Student: The target is an Hpt domain-containing protein: MSFLDKGEPALAVPLLDAEQTEQLLQTTGFEAFSGFMAGFVGELENRPAIIAEQWTLGDHAAARASAHYLKGPALTIGAARIAALCESIERGDEDRSQRLIGLLQEAAEETGRAVRALIAL

The starting antibody Fv, with heavy (HC) and light (LC) chains each numbered sequentially, is: VH: QVQLVQSGAEVRKPGASTKVSCKASGYTFTDYNMHWVRQAPGQGLEWMGIINPDNGVKTYAQKLQGRVTMTRDTSTSTVYMELSSLRSEDTAVYYCARSLGSSFLAKFSLGYWGQGTLVTVSS VL: QSVLTQPSSVSGTPGQRVTISCSGSSSNSGSSGVNWYQQLPGTAPKLLIYGNNKRPSGVPDRFSGSKSGTSASLAISGLQSEDEADYYCAAWGVALLASVFGGGTKLTVL

Predicted structure:
């Protein structure tokens, strides 16, 4: 049980799956890897807010499609928590989705900081 | 072959600062991160921080934030760790350690270690 | 804060297999994999395992690592008297932007 257990299974998932991230680097080489990571940071700066806005405006289908759109790059990069939250938003009911979108925004901030530091270190 | 040679043992009074150097050789200095780890007598290992010598980017253990400063001099292939406002609890052997590699898994693994520098803080 | 918990001591007899556990509680962040370090008396630590289960060059294959969930394990097969040392697990806390060491395990070879 996680120390910050909020009752959401996605929160037990790590921000980054180290083995998947390493596999991407080894498969693509350093130049392409850096491009993927930088592009993903760009998505994290914008996509969670887009999802939140679409949901608030009542366009729930668009919000679920935007979550699906973010999930793909997250899986590729090894951003496992983002991917799990996107999956839950895509499949969740209305009662959970507002909470899940808030958790996605928090995870995006944390993951973005971690990825930026990782690239810079 | 990778070598990390640290400055010699120091004795300091409480409230003073210490600055330990770590001179690297046998590899391209700017290609690999340097970590600092300390070990108080009879105690375990405590991570202090990491610096990327290429761009100077660094992060520190939260407990030491505000007292520790890590810098590098690329012209001499040397990393420095400075700890200020010393207390008796800071008595320890201080190690520099180079990352094993530059891959995601290897950059946070301490593959090569200096000989250690004993810093004694006593009144 | 993230904590890595190890038993304070383990023991074994020559030729046996021993394991040392390392449990984490970094629930809202991942890690770059669990590393294992050996520290012989009076010496600097030495990296045995990185990325949960990878051996750097020069480390014998009787040292192995594994991870399941939040728990990692170092196994030493064919135990030898020179394996008597302190062993530390460590991991990078992605959300913390910091590495942490476990408290260490003293291995005694009987």
């Amino acid at each position: 049980m996680s120390f910050l257990d909020k009752g959401e299974p996605a929160l037990a998932v790590p921000l980054l799956d180290a083995e998947q991230t390493e596999q991407l680097l080894q498969t693509t080489g350093f130049e392409a890897f850096s491009g993927f990571m930088a592009g993903f940071v760009g998505e994290l700066e914008n996509r969670p807010a887009i999802i939140a806005e679409q949901w608030t405006l009542g366009d729930h289908a668009a919000a679920r499609a935007s979550a699906h759109y973010l999930k793909g790059p997250a899986l590729t990069i090894g951003a496992a928590r983002i991917a799990a939250l996107c999956e839950s938003i895509e499949r969740g009911d209305e009662d959970r989705s507002q909470r899940l979108i808030g958790l996605l925004q928090e995870a995006a901030e944390e993951t973005g900081r971690a990825v930026r530091a990782l690239i810079a270190l | 072959q990778v070598q990390l040679v640290q400055s010699g043992a120091e004795v300091r009074k409480p409230g003073a600062s210490t600055k330990v150097s770590c001179k690297a050789s046998g590899y391209t200095f700017t290609d690999y991160n340097m970590h600092w780890v300390r070990q108080a007598p009879g105690q375990g290992l405590e991570w202090m921080g990491i610096i990327n010598p290429d761009n100077g980017v660094k992060t520190y253990a939260q407990k030491l934030q505000g007292r520790v400063t890590m810098t590098r001099d690329t012209s001499t292939s040397t990393v420095y760790m400075e700890l200020s406002s010393l207390r008796s609890e800071d008595t320890a052997v201080y190690y520099c350690a180079r990352s094993l590699g530059s891959s995601f898994l290897a950059k946070f693994s301490l593959g090569y270690w200096g000989q250690g520098t004993l810093v004694t803080v006593s009144s | 804060q993230s904590v890595l918990t190890q038993p304070s001591s383990v023991s074994g007899t020559p030729g046996q297999r021993v394991t040392i556990s390392c449990s984490g509680s970094s629930s809202n962040s991942g890690s770059s994999g669990v590393n294992w370090y050996q520290q012989l008396p009076g010496t600097a630590p030495k990296l045995l395992i990185y990325g949960n289960n990878k051996r750097p060059s020069g480390v014998p294959d009787r040292f192995s690592g594994s991870k399941s969930g939040t728990s990692a394990s170092l196994a030493i097969s064919g135990l030898q008297s020179e394996d008597e040392a302190d062993y530390y697990c460590a991991a990078w806390g992605v959300a913390l932007l910091a590495s942490v060491f476990g408290g260490g395990t003293k291995l005694t070879v009987l």

Tutor: All structures and outcomes here are computed predictions, unverified by measurement.

Student: How does HC N to K at position 52 compare with the start?

Tutor: Binding is likely impaired. HC N52 hydrogen-bonds to the backbone of target A120 and rests against L121. With lysine, no reliable binding arrangement emerges, perhaps because it is too long to make that bond.

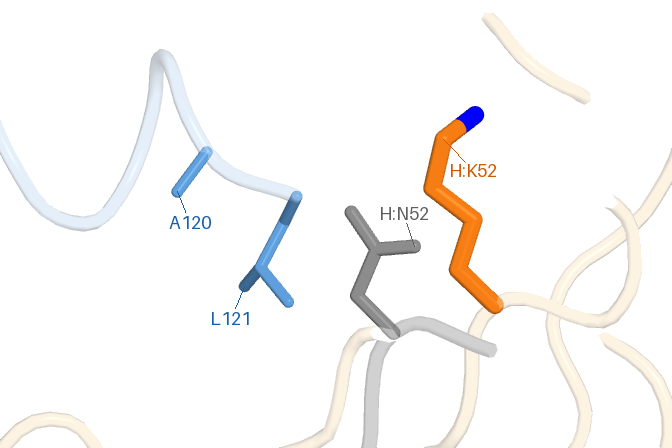
HC N to K at position 52 beside target A120 and L121, with the old side chain gray, the new orange and the target blue. In every panel, a dashed line is a polar contact in that particular model; the text counts only contacts that most of the models share.

Student: What does HC N to A at position 52 do?

Tutor: It is predicted to erode binding, again leaving the complex uncertain. Alanine's side chain cannot hydrogen-bond to target A120. Since longer and shorter replacements both lose, asparagine's reach and polarity probably matter together.

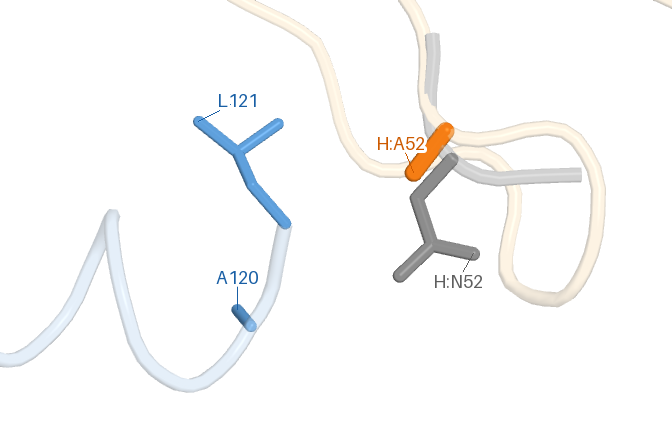
HC N to A at position 52, near target A120 and L121.

Student: Is HC N to Q at position 33 expected to enhance or reduce affinity?

Tutor: Neither is expected, so the starting design stays. Glutamine packs against target L121, which asparagine only grazes. The antibody shifts, however: HC T59 gains contact with that leucine while HC F104, L105 and F108 each lose some packing. The changes may cancel out.

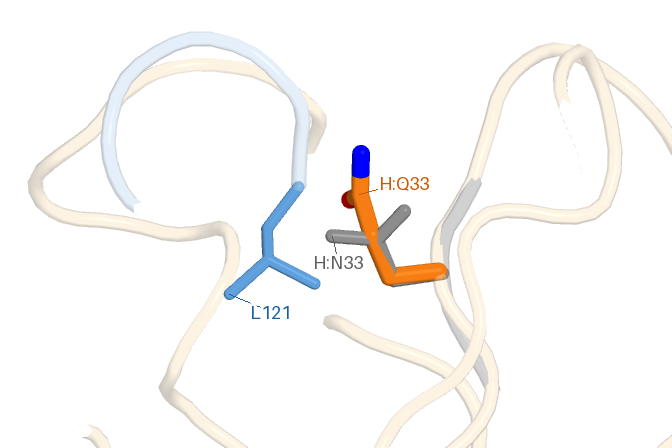
HC N to Q at position 33 near target L121, with the old binder overlaid on the new pose.

Student: How does LC S to I at position 29 compare?

Tutor: Binding is likely much improved, making this the best design so far. Serine skims target P14, L15 and R81, while isoleucine has no lasting target contact. The benefit seems indirect: nearby LC S31 now hydrogen-bonds to the backbone of target L15 and L16 and packs against L16. Isoleucine may reshape its own loop to present that serine.

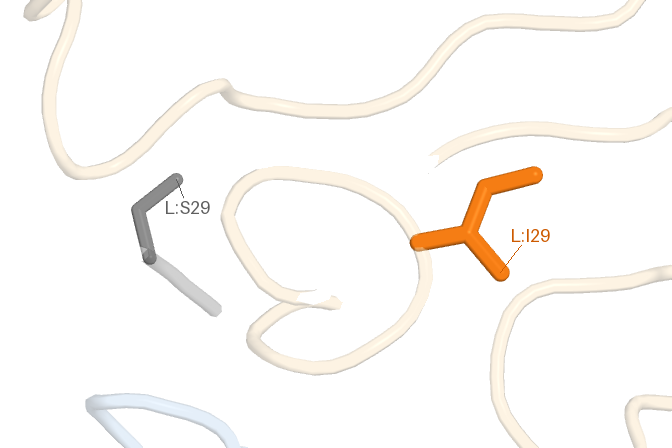
LC S to I at position 29, with the old binder overlaid on the new pose.

Student: Keeping that, what happens with LC G to M at position 30 and S to Y at position 31?

Tutor: They are predicted to erode binding severely. Methionine loses glycine's faint contacts, and tyrosine leans on target P14 in place of serine's backbone bonds. The antibody shifts as well. Added bulk may keep the loops from fitting closely, though neither mutation can be blamed individually.

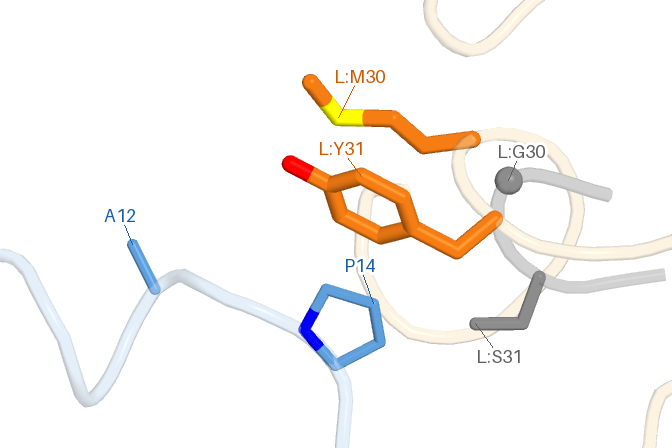
LC G to M at position 30 and S to Y at position 31, near target A12 and P14.

Student: Should LC G to F at position 33 raise or lower affinity?

Tutor: It is expected to lower it greatly. Glycine just brushes target A18, whereas phenylalanine covers A18, E19 and E22. Yet LC S31 loses its backbone bonds, and HC F104 leaves target L16. The ring may act as a wedge, and glutamates are poor partners for a nonpolar group.

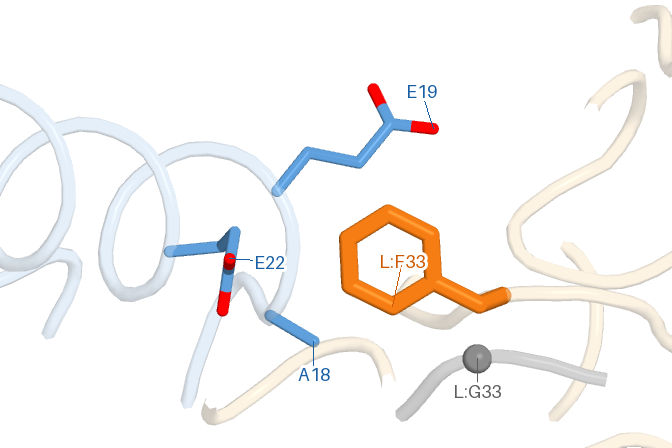
LC G to F at position 33, beside target A18, E19 and E22.

Student: Where does LC A to I at position 95 leave binding?

Tutor: Likely much impaired. Alanine sits against target E110, while isoleucine meets L15 instead. Again the LC S31 backbone bonds disappear, suggesting that the larger, branched side chain disturbs the fit along the target's loop.

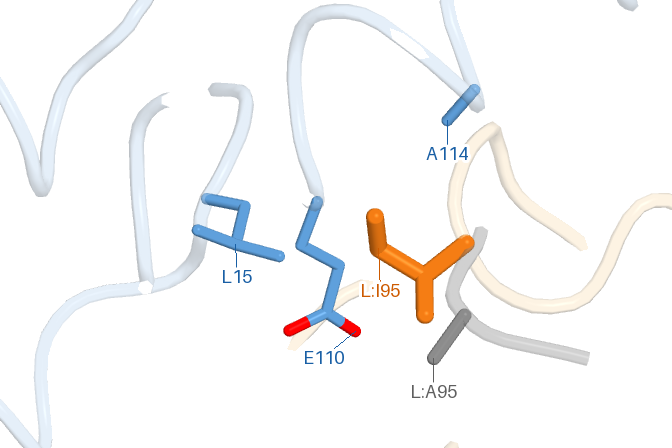
LC A to I at position 95, with target L15, E110 and A114.

Student: What is the effect of HC N to M at both positions 33 and 55?

Tutor: Predicted binding erodes sharply, and the variant has no dependable placement. HC N33 hardly reaches target L121, but HC N55 hydrogen-bonds to the backbone of target A120. Methionine cannot donate that bond, a plausible cause, although the pair leaves each mutation's share unknown.

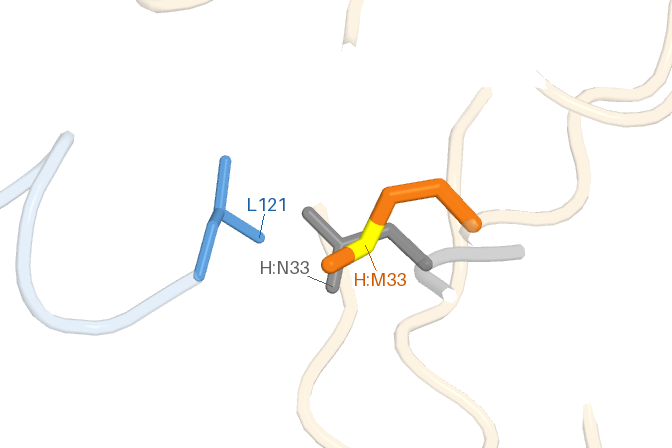
HC N to M at position 33, near target L121.

Student: Is LC S to G at position 31 likely to enhance or reduce affinity?

Tutor: It is expected to reduce it. Serine's bonds to target L15 and L16 give way to a bond between the glycine backbone and that of target A18. Packing also changes, with HC F108 leaving target L118 and LC W92 leaving target L121. The new contacts apparently do not make up for losing the hydroxyl.

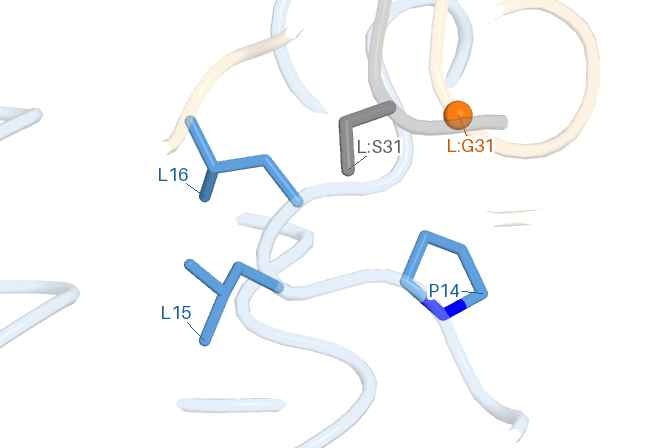
LC S to G at position 31, beside target P14, L15 and L16.

Student: How does LC V to P at position 94 compare with the best design so far?

Tutor: Binding is likely impaired. Contact moves from target L15 to L16, while HC F104 loses target L16 and A18, and HC L105 loses its backbone bond to target E22. Proline's constrained backbone may alter how the neighboring loops sit.

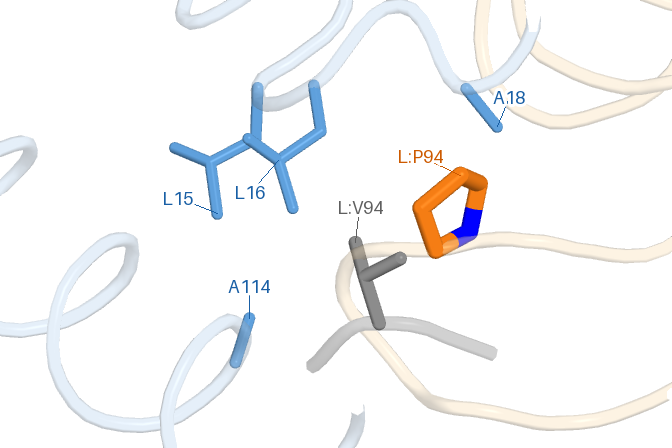
LC V to P at position 94, with target L15, L16, A18 and A114.

Student: What does LC S to R at position 31 do?

Tutor: It is predicted to erode binding heavily, with no convincing complex. Arginine is probably too long to fit where serine bonds to the backbone of target L15 and L16. Together with the glycine and tyrosine variants, this suggests a site for a small polar side chain.

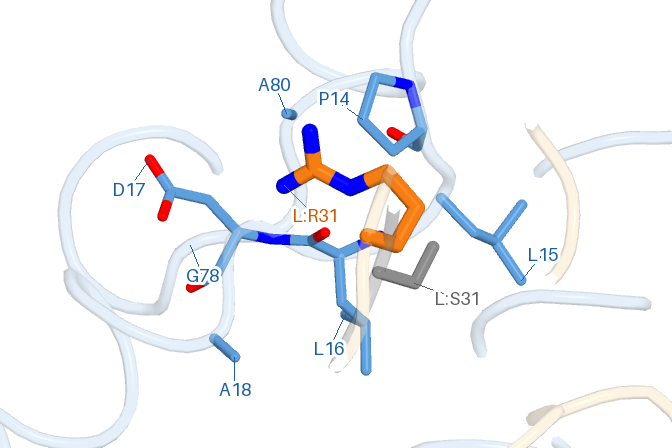
LC S to R at position 31, overlaid on the earlier pose near target P14 through A18.

Student: Which way does affinity go with HC F to I at position 104 plus LC G to S at position 30?

Tutor: It is expected to rise, and both enter the best design so far. Isoleucine keeps phenylalanine's packing with target T21 and L118 and its backbone bond to E22, but trades L16 and A18 for packing with E22 and F33. HC L105 gains target A18 and E19, although some backbone bonds elsewhere are lost. LC S30 only grazes target P14. A compact branched side chain may suit these helices better than a ring, but neither mutation is tested alone.

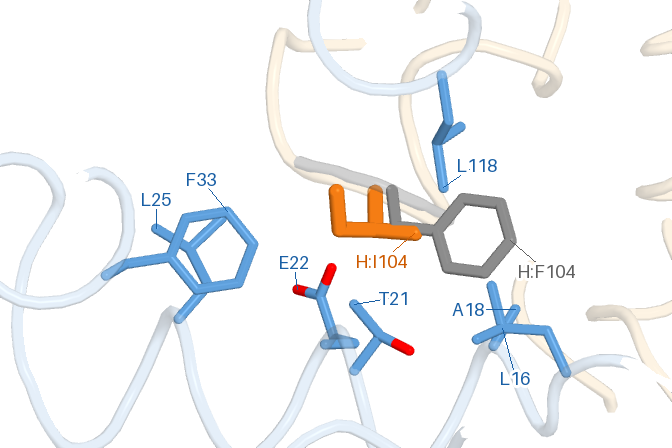
HC F to I at position 104, among target L16, A18, T21, E22, F33 and L118.

Student: From there, how do HC V to G at position 57 and K to Q at position 107 fare?

Tutor: Binding is likely much impaired, and the arrangement becomes uncertain. Valine packs against target A120 and L121, while lysine lies against L121 and bonds to its backbone. Removing both nonpolar surface and positive charge may loosen the hold on the end of the target chain.

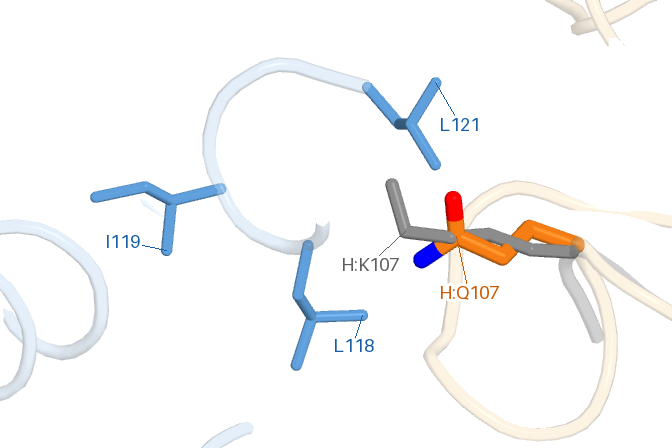
HC K to Q at position 107, near target L118, I119 and L121.

Student: How does LC V to N at position 94 change binding?

Tutor: It is predicted to boost binding and is carried forward. Asparagine retains valine's contact with target L16 and adds A114. HC K107 regains its bond to the backbone of target L118, and HC F108 packs there again. The asparagine shows no hydrogen bond to the target, so the gain may come from better overall seating.

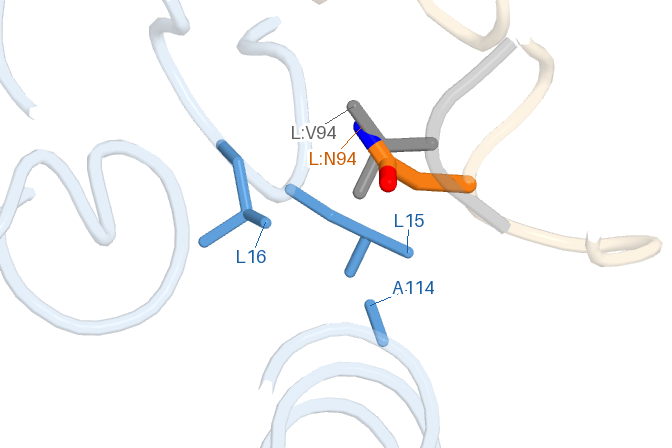
LC V to N at position 94, with target L15, L16 and A114.

Student: Should HC L to S at position 105 with LC A to I at position 95 enhance or reduce affinity?

Tutor: A large reduction is expected. Serine keeps the backbone bond to target E22 but loses leucine's packing against A18 and E22. Isoleucine presses on target L15, which alanine only skims. HC I104 also loses target A18 and F33, and LC S31 loses its bond to target L16.

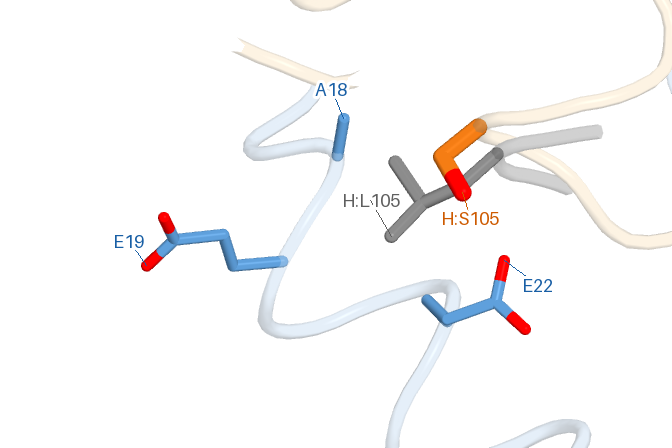
HC L to S at position 105, near target A18, E19 and E22.

Student: And how does HC L to S at position 105 compare on its own?

Tutor: Binding is likely impaired, though less severely. The same packing and LC S31 bond disappear, so leucine's bulk probably supports other contacts besides making its own. The comparison suggests that LC I95 adds a separate cost in the pair.

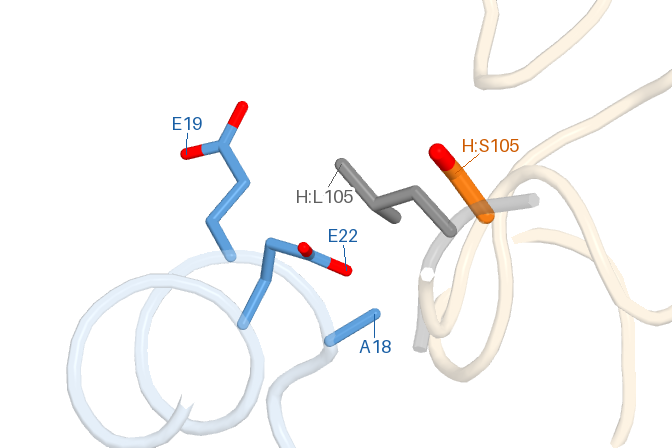
HC L to S at position 105, beside target A18, E19 and E22.

Student: What does LC G to F at position 33 do in the best design so far?

Tutor: It is again predicted to erode binding greatly, this time without a trustworthy placement. Glycine's slight contact with target A18 may mark a spot with little room for a ring.

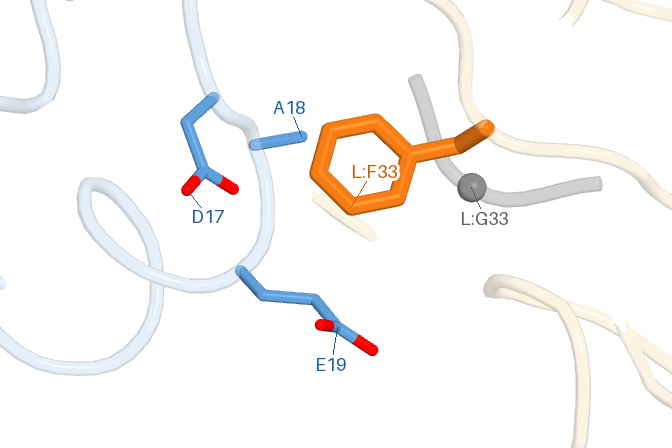
LC G to F at position 33, overlaid on the earlier pose near target D17, A18 and E19.

Student: Which design is best overall?

Tutor: It combines HC F to I at position 104 with LC S to I at position 29, G to S at position 30 and V to N at position 94. It is predicted to bind far better than the start, with a confidently modelled interface.

Its sequence is: VH: QVQLVQSGAEVRKPGASTKVSCKASGYTFTDYNMHWVRQAPGQGLEWMGIINPDNGVKTYAQKLQGRVTMTRDTSTSTVYMELSSLRSEDTAVYYCARSLGSSILAKFSLGYWGQGTLVTVSS VL: QSVLTQPSSVSGTPGQRVTISCSGSSSNISSSGVNWYQQLPGTAPKLLIYGNNKRPSGVPDRFSGSKSGTSASLAISGLQSEDEADYYCAAWGNALLASVFGGGTKLTVL

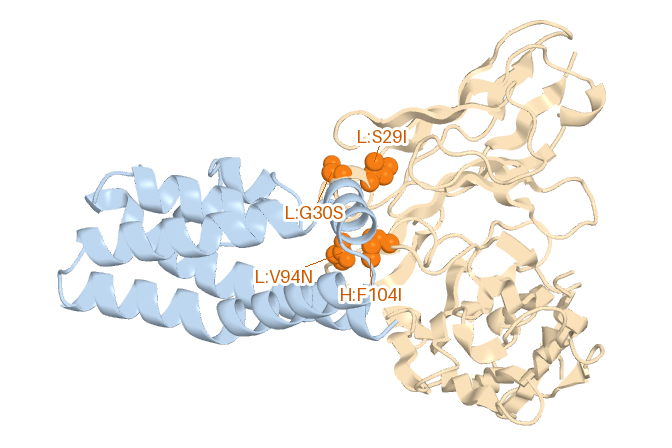
The final complex, with the target pale blue, the binder pale orange and the mutated side chains as orange spheres.

Student: What does this target want from a binder?

Tutor: The predictions favor three areas of contact. At the end of the target chain, they favor hydrogen-bond donors facing backbone: HC N52 and N55 for target A120, and HC K107 for target L118 and L121. HC I50, V57 and F108 and LC W92 and L97 supply the surrounding nonpolar packing.

Around target A18, T21, E22 and F33, they favor branched nonpolar side chains at HC 104 and 105, whose backbones join HC S103 in bonding to target E22.

Along the target's P14 to L16 loop, they favor a small hydroxyl at LC 31, apparently helped by isoleucine at LC 29, with asparagine at LC 94 spanning target L16 and A114.

They disfavor bulk at LC 31, 33 and 95, proline at LC 94, replacing HC N52, and trimming LC S31 or HC L105. Extra contact at one position seems worthwhile only when the rest of the interface still fits.